A phenylalanine in a loop, just ahead of a short stretch of strand, is the most distinctive residue of this site. The target is a putative pre-16S rRNA nuclease from unclassified Candidatus Peregrinibacteria, possibly a single domain of it, and the binder is a 115-residue nanobody.

Target sequence: MHIQRKERILALDPGSRQTGVAFFDPKVGFAIPLDTLQHSSSEECIRFILQILQERPVERLLVGMPYLPDGSKGEQARKTEQFIQMLQNTLSIPIEAFDERYSSFSTQSDPHAGAACALLSCWLEKEY

Starting nanobody: QVQLVESGGGLVQAGGSLRLSCAASGFTGEILVMAWYRQAPGKEREWVAAITLKGDETKYADSVKGRFTISRDNAKNTVYLQMNSLKPEDTAVYYCYVLADPDYWGQGTQVTVSA

Structure prediction before any mutation:
Amino acid sequence: MHIQRKERILALDPGSRQTGVAFFDPKVGFAIPLDTLQHSSSEECIRFILQILQERPVERLLVGMPYLPDGSKGEQARKTEQFIQMLQNTLSIPIEAFDERYSSFSTQSDPHAGAACALLSCWLEKEY
Amino acid sequence: QVQLVESGGGLVQAGGSLRLSCAASGFTGEILVMAWYRQAPGKEREWVAAITLKGDETKYADSVKGRFTISRDNAKNTVYLQMNSLKPEDTAVYYCYVLADPDYWGQGTQVTVSA
């Protein structure tokens, strides 16, 4: 079965203190930057994500994975895996890691939300 | 109470211009996107253009690129659709759409382009 723009999707570009958030609704037809979350822990970040999901339920969560250029996992990628594990333990929706090496990002006024938007836009082009 | 008020529709000759507006009021949550859709008789409603509230990013359907421009008023939750070089195939009811929680549709405004 081919999913053609029927899912709402939230995308995350996680960082240690800031997480970029982007959103896709099929009625809009493209990814939008939603917010940049300011947090001091992964637990706090997840609480903010839960608040977003209560207002904007989605069928899929995407998380950017910062692989090294050779495809191996560095320190940042390992931290992201732990974050995804926490999300999986908290949420019942599918959570998909997306390789950030496949997305381009130009500097915007909000680089974290913009990075999440670029990630989501790239994913949509590949999957839709 | 949430309201979307569309205006600016009408009858125009091919090659002419119209400017649609949609004023949004009564929203308690954040508006993420304002957009225009259209529906011609016997056809499904189709997306035309959208603008994001942050960053003023715009997107257009291929059929209107270069002819239509979506914009918004910085001081108001109002979106505009400037429609230039109109063609008979642009004839439709144009609907304002607001992505918020929940999403909302306007009542529609008729645009008729005569040959």

All structures here are predictions, and each change in binding is judged by a computed score for the interface, with nothing measured at the bench. Every step edits the baseline, meaning the best design so far, and is compared with it. Residues are numbered sequentially along each chain, with no antibody numbering scheme. The starting nanobody has no reliable predicted placement on the target.

The first step combines K59N in CDR2 with A100R in CDR3 and is inferior by the score. One edit removes a positive charge and the other adds one. Neither design settles on the target, so there are no contacts to explain the result, and the starting sequence remains the baseline.

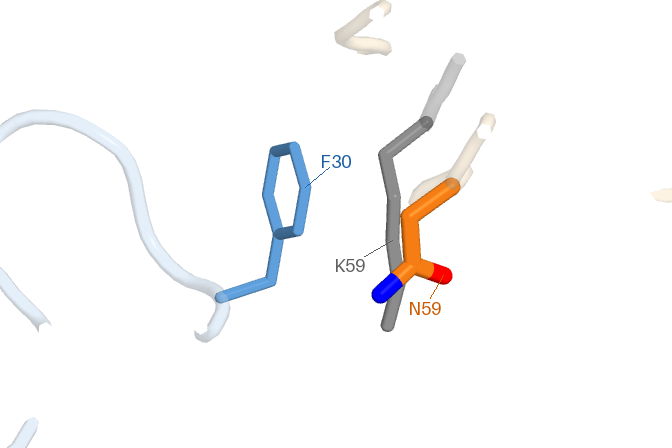
K59N beside the target's Phe30, with the old side chain in gray, the new one in orange and target residues in blue. Each close-up shows one of several predicted models, with close polar atoms joined by dashes; the text goes by what most predictions agree on, which may be fewer bonds.

V33I, in CDR1, is predicted to weaken binding. Isoleucine keeps valine's branch next to the backbone and adds a carbon. The position of the nanobody stays uncertain, and the extra hydrophobic bulk is not kept.

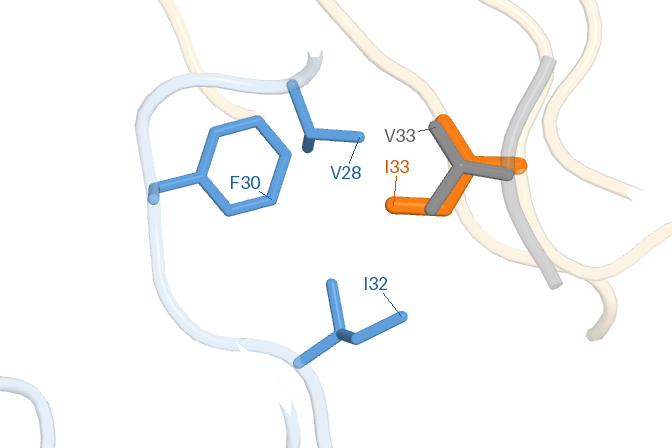
V33I with the target's Val28, Phe30 and Ile32.

With Y97R and D101S together in CDR3, predicted binding is weaker. The loop trades an aromatic ring for a cation and loses an acid. Again no dependable complex emerges, so the loss cannot be traced to a contact or to either edit, and both are dropped.

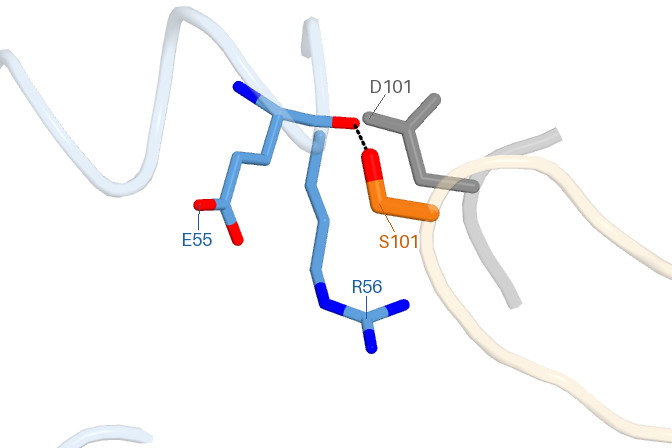
D101S with the target's Glu55 and Arg56.

V33A is far superior by the score. The nanobody now takes up a definite position, with its Ala33 resting against Val28 in the target's loop. Alanine succeeds where valine and isoleucine gave no clear placement, which suggests that there is room for a methyl group here and that a branched side chain holds the two surfaces apart. This design becomes the baseline.

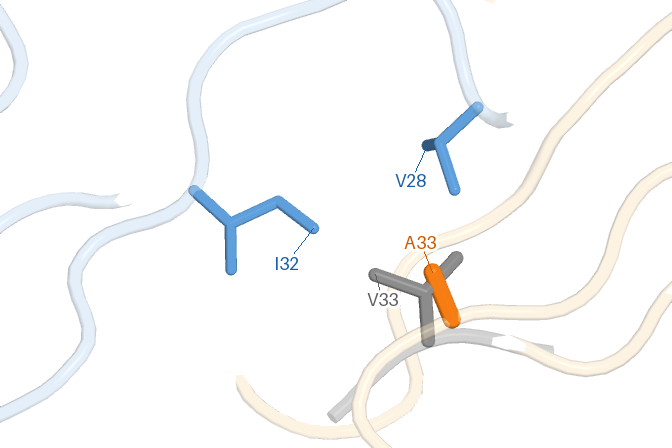
V33A with the target's Val28 and Ile32.

Y97R, now on its own, is predicted to weaken binding greatly. In the baseline, the binder's Tyr97 hydrogen bonds to the target's Asp25 and lies against its Lys27 and Val28. With arginine, the complex is no longer predicted with confidence. Arginine could in principle pair with the aspartate, but it probably makes a poor substitute for the ring's packing and brings a positive charge close to the lysine. Tyrosine stays.

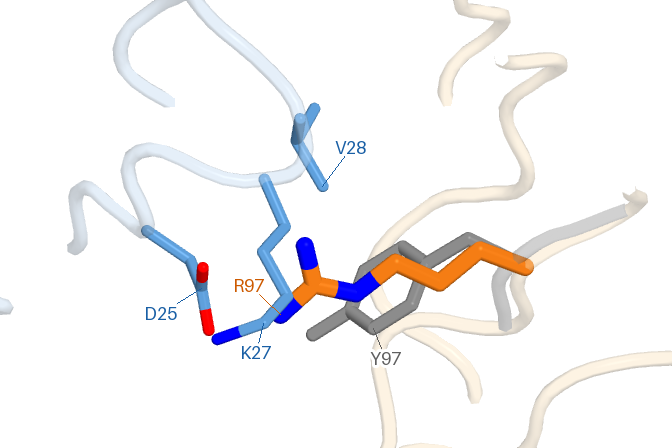
Y97R, laid onto the earlier design's pose, with the target's Asp25, Lys27 and Val28.

Predicted binding is stronger after G55N and E57A, both in CDR2. The binder's Gly55 had no consistent partner, whereas Asn55 reaches the target's Pro33. At binder position 57, glutamate and alanine alike only graze the target's Phe30. The gain could come from the added contact, from removing an acid beside an aromatic ring, or from both. The two edits enter the baseline together.

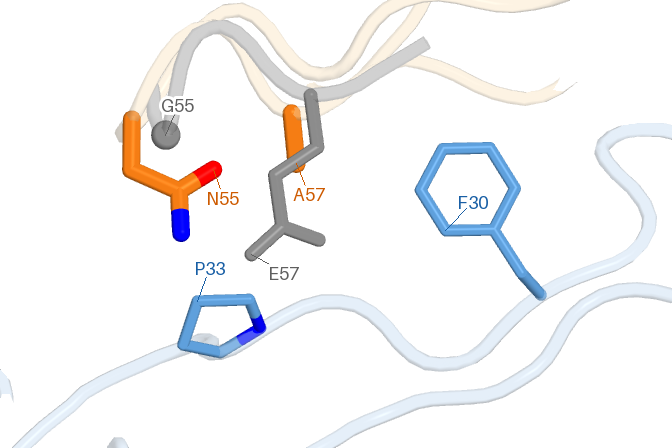
E57A and G55N with the target's Phe30 and Pro33.

L32Q, in CDR1, proves far inferior by the score. The binder's Leu32 sits against the target's Leu34 and Arg56, and glutamine touches the same two residues. The difference is therefore likely to be chemical: an amide is costly to take out of water and is a poor match for a leucine side chain or the hydrocarbon stem of an arginine. Leucine is retained.

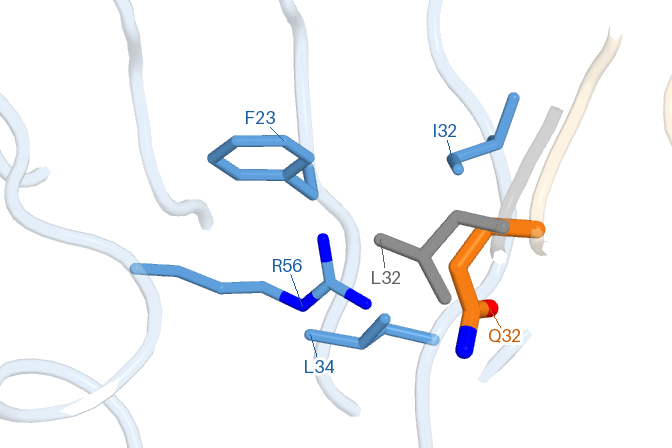
L32Q with the target's Phe23, Ile32, Leu34 and Arg56.

G29S leaves predicted binding essentially unchanged. The binder's glycine makes no lasting contact, and serine only brushes the target's Glu55. This part of CDR1 seems to lie at the rim of the interface, where a small addition matters little. The baseline keeps glycine.

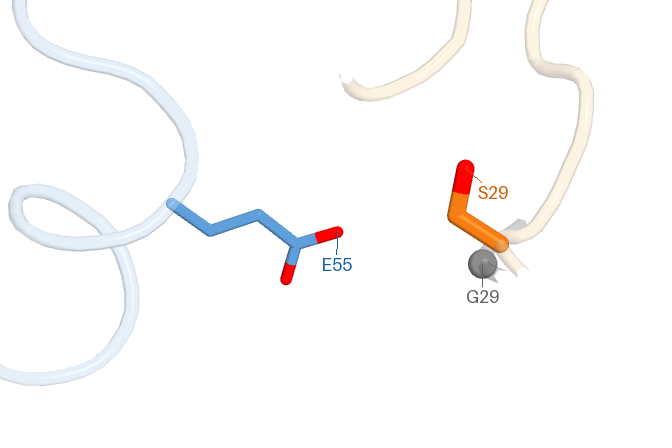
G29S with the target's Glu55.

Pairing A50V with T52L in CDR2 is predicted to weaken binding sharply. The binder's Ala50 fits against the target's Val28 and Phe30, and its Thr52 against the target's Phe30 and Ile32. Once both are enlarged, the nanobody loses its defined placement. Crowding around the phenylalanine is a plausible cause, although either edit could be responsible. Neither is carried forward.

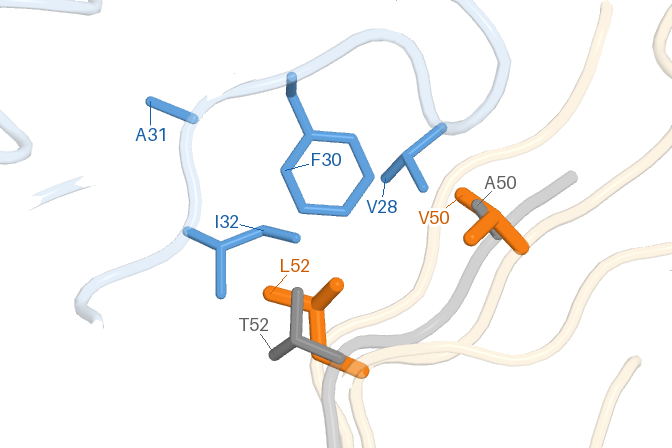
T52L and A50V with the target's Val28, Phe30, Ala31 and Ile32.

T52I with D101N is superior by the score. The binder's Ile52 meets the target's Phe30 and Ile32, as threonine did, while the binder's Asn55 loses touch with the target's Pro33. In CDR3, Asp101 lay against the target's Glu55, one acid beside another, and Asn101 keeps that contact while adding a hydrogen bond. Replacing a likely repulsion with a hydrogen bond is an attractive explanation, but the step does not separate the two edits. Both join the baseline.

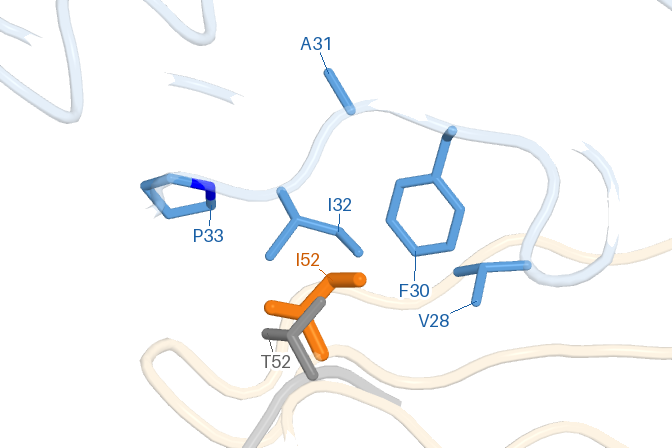
T52I with the target's Val28, Phe30, Ala31, Ile32 and Pro33.

Predicted binding is much weaker with L32Y. Tyrosine keeps leucine's partners, the target's Leu34 and Arg56, and the binder's Ile52 even gains a contact with the target's Pro33. The contacts alone do not account for the loss. Taken with the glutamine result, it suggests that this spot suits a compact aliphatic side chain better than a longer one with a polar tip. The edit is discarded.

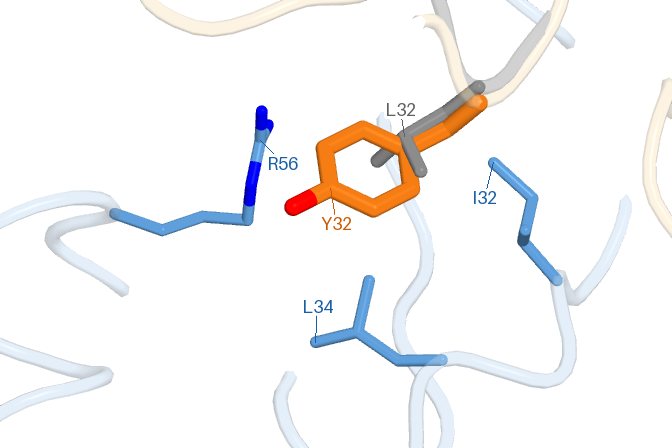
L32Y with the target's Ile32, Leu34 and Arg56.

D103W, in CDR3, is inferior by the score. The binder's Asp103 only skims the target's Lys27, whereas tryptophan leans on the target's Arg8. Elsewhere, the binder's Tyr97 recovers its packing and hydrogen bond with the target's Asp25, and the backbone of the binder's Ala100 hydrogen bonds to the target's Arg56. These additions leave the decline unexplained, and they show that more contacts need not mean a better prediction. Aspartate stays.

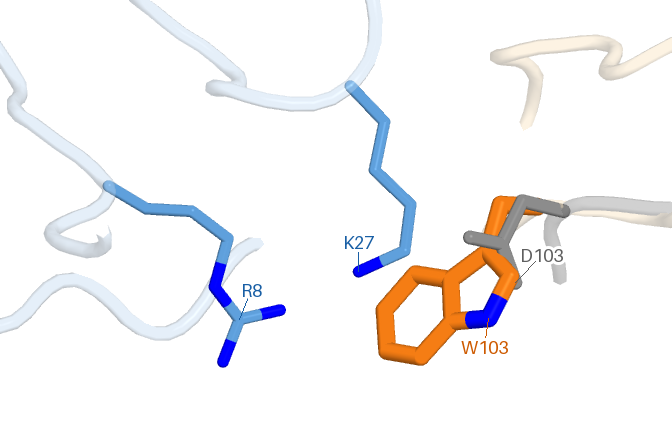
D103W with the target's Arg8 and Lys27.

I52S is predicted to strengthen binding. Serine still touches the target's Phe30 and Ile32, and three other binder residues gain contacts: Leu32 with the target's Ile32, Lys54 with its Leu34, and Asn55 once more with its Pro33. The smaller side chain apparently lets CDR1 and CDR2 settle closer to the target's strand. This also hints that the earlier paired gain owed more to D101N than to T52I. Serine goes into the baseline.

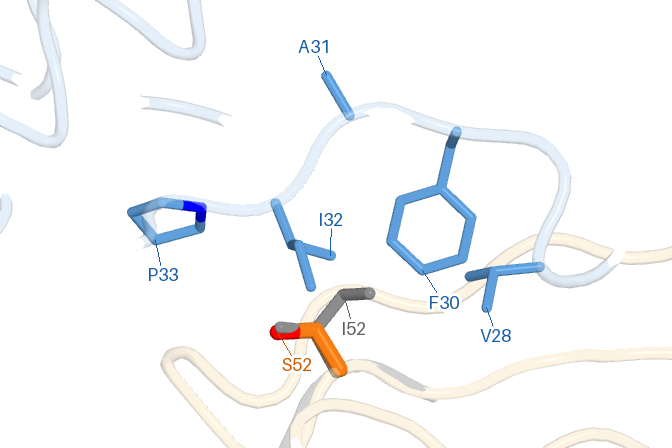
I52S with the target's Val28, Phe30, Ala31, Ile32 and Pro33.

A33V and N55G restore two starting residues, and predicted binding is far weaker. The nanobody shifts on the target. Its Val33 meets the target's Ile32 in place of Val28, and its Gly55 gives up Pro33 for a faint touch on the target's Ser109 and Asp110. The binder's Leu32 loses the target's Ile32, and framework Tyr37 leaves the target's Lys27 to hydrogen bond with the backbone of Val28.

New contacts, including the binder's Trp47 on the target's Phe30 and a salt bridge from the binder's Lys54 to the target's Asp35, do not compensate. The earlier effect of V33A makes valine the likelier cause, though glycine may contribute. The baseline stands.

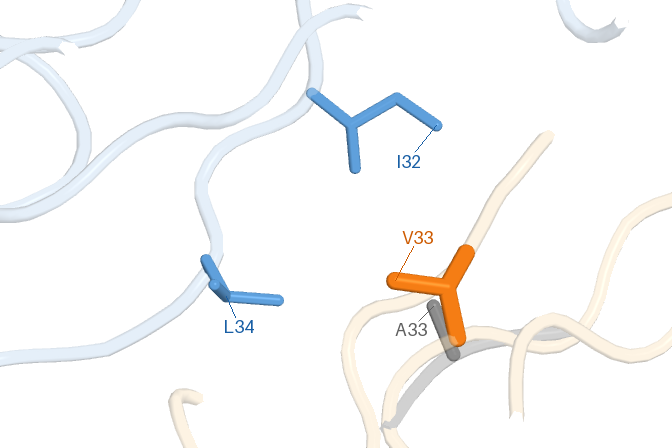
A33V, with the old binder laid onto the new pose, beside the target's Ile32 and Leu34.

L32T together with N101R is predicted to weaken binding. The binder's Leu32 bridged the target's Ile32, Leu34 and Arg56. Threonine keeps the isoleucine and hydrogen bonds to the arginine, but loses the leucine. The binder's Arg101 forms a salt bridge with the target's Glu55 in place of asparagine's hydrogen bond to that residue's backbone, and the binder's Lys54 gains the target's Ile32. Lost hydrophobic packing would fit the other edits at binder position 32, but arginine's share is unknown. Both edits are dropped.

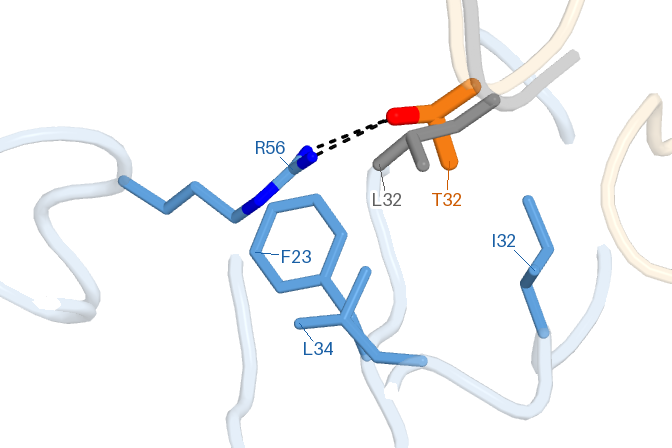
L32T with the target's Phe23, Ile32, Leu34 and Arg56.

By the score, S52D is far inferior. Aspartate has the same neighbours as serine, the target's Phe30 and Ile32, and neither can offset its charge. The binder's Lys54 also comes away from the target's Pro33 and Leu34, and its Asn55 from Pro33. A carboxylate in this nonpolar spot probably resists burial and displaces CDR2 from the strand. Serine remains.

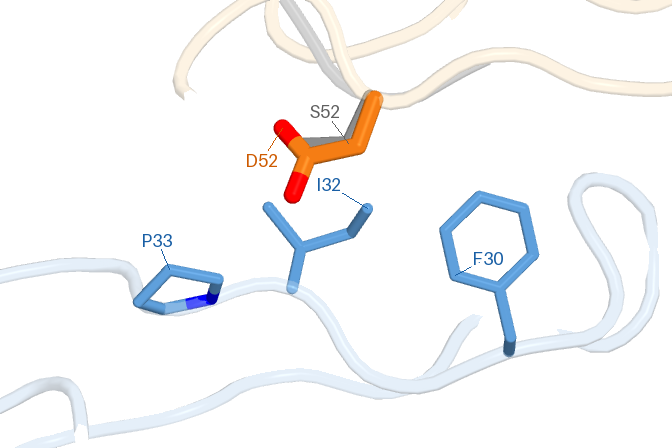
S52D with the target's Phe30, Ile32 and Pro33.

Combining A57L with L99F gives weaker predicted binding. The binder's Leu57 lies on the target's Phe30, as alanine does in the current baseline. In CDR3, Phe99 keeps leucine's contacts with the target's Phe23, Asp25 and Val28 and extends to its Ile32. However, the binder's Ala50 loses the target's Val28, and its Asp103 is no longer close to the like-charged Asp25. The larger ring may be prying the surfaces apart, though it is not tested alone. Neither edit is kept.

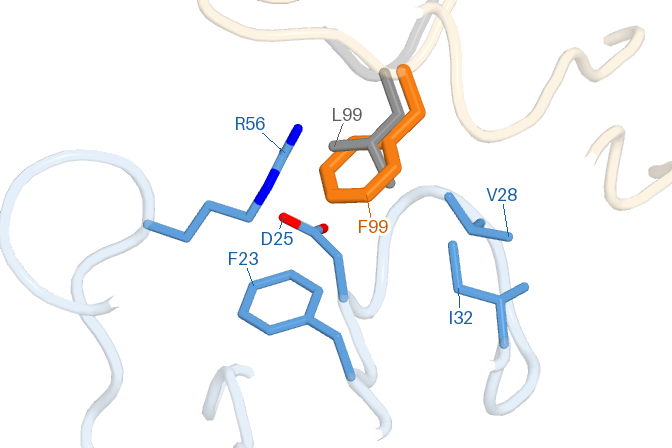
L99F with the target's Phe23, Asp25, Val28, Ile32 and Arg56.

A57M is about equal to the baseline by the score. Methionine contacts the target's Phe30 just as alanine does and finds no further partner. The position seems to tolerate a longer, flexible side chain without profiting from it, which tilts suspicion for the previous loss toward L99F. Alanine is kept.

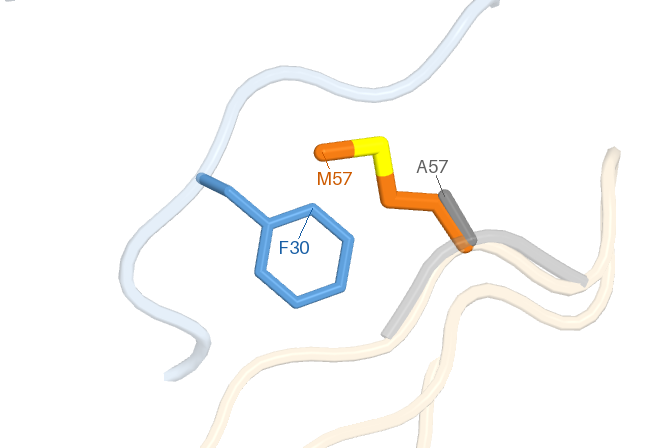
A57M with the target's Phe30.

The best design overall is the one reached with I52S. It differs from the start by V33A, T52S, G55N, E57A and D101N, is far superior by the score, and has a confidently predicted interface.

Final nanobody: QVQLVESGGGLVQAGGSLRLSCAASGFTGEILAMAWYRQAPGKEREWVAAISLKNDATKYADSVKGRFTISRDNAKNTVYLQMNSLKPEDTAVYYCYVLANPDYWGQGTQVTVSA

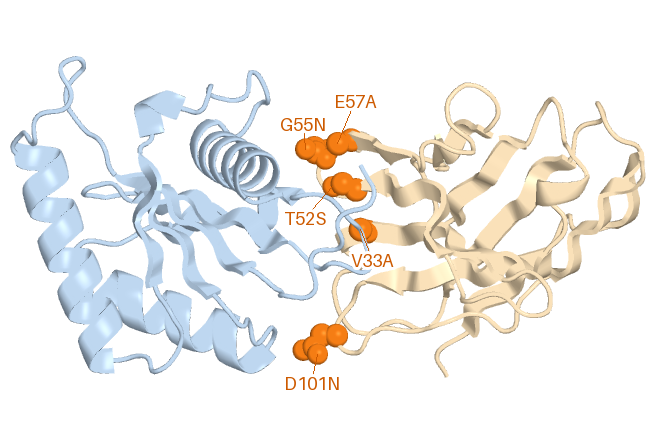
The whole final complex, with the target in pale blue, the binder in pale orange and the side chains that differ from the start as orange spheres.

On this target, the predictions favor a binder that fits closely around the loop carrying Val28 and Phe30 and continues along the strand from Ile32 to Leu34. The binder residues facing that loop do best when small and uncharged. Ala33, the clearest single gain, meets the target's Val28, Ser52 meets its Phe30 and Ile32, and Ala50 touches both Val28 and Phe30. Binder position 57 also lies on the phenylalanine, but accepts methionine as readily as alanine.

Larger side chains belong around this centre. The predictions favor leucine at binder position 32, against the target's Ile32, Leu34 and Arg56, and tyrosine at 97, against its Lys27. The binder's Leu99 covers the target's Phe23, Asp25 and Val28. Asparagines at binder positions 55 and 101 meet the target's Pro33 and Glu55 respectively, although each arrived with a second edit. The binder's Tyr37, Trp47, Lys54 and Lys59 hydrogen bond to the target's backbone at Lys27, Val28, Leu34 and Gly29 in that order, and its Trp105 rests on Lys27. None of these five was edited alone, so their individual worth is unknown.

The predictions disfavor branched side chains at binder position 33, an acid at 52, polar or aromatic replacements at 32, arginine at 97 and tryptophan at 103. Extra bulk at 50 or 99 is suspect, though seen only in paired edits. Across the site, they favor a close fit with matched chemistry over larger side chains or additional contacts.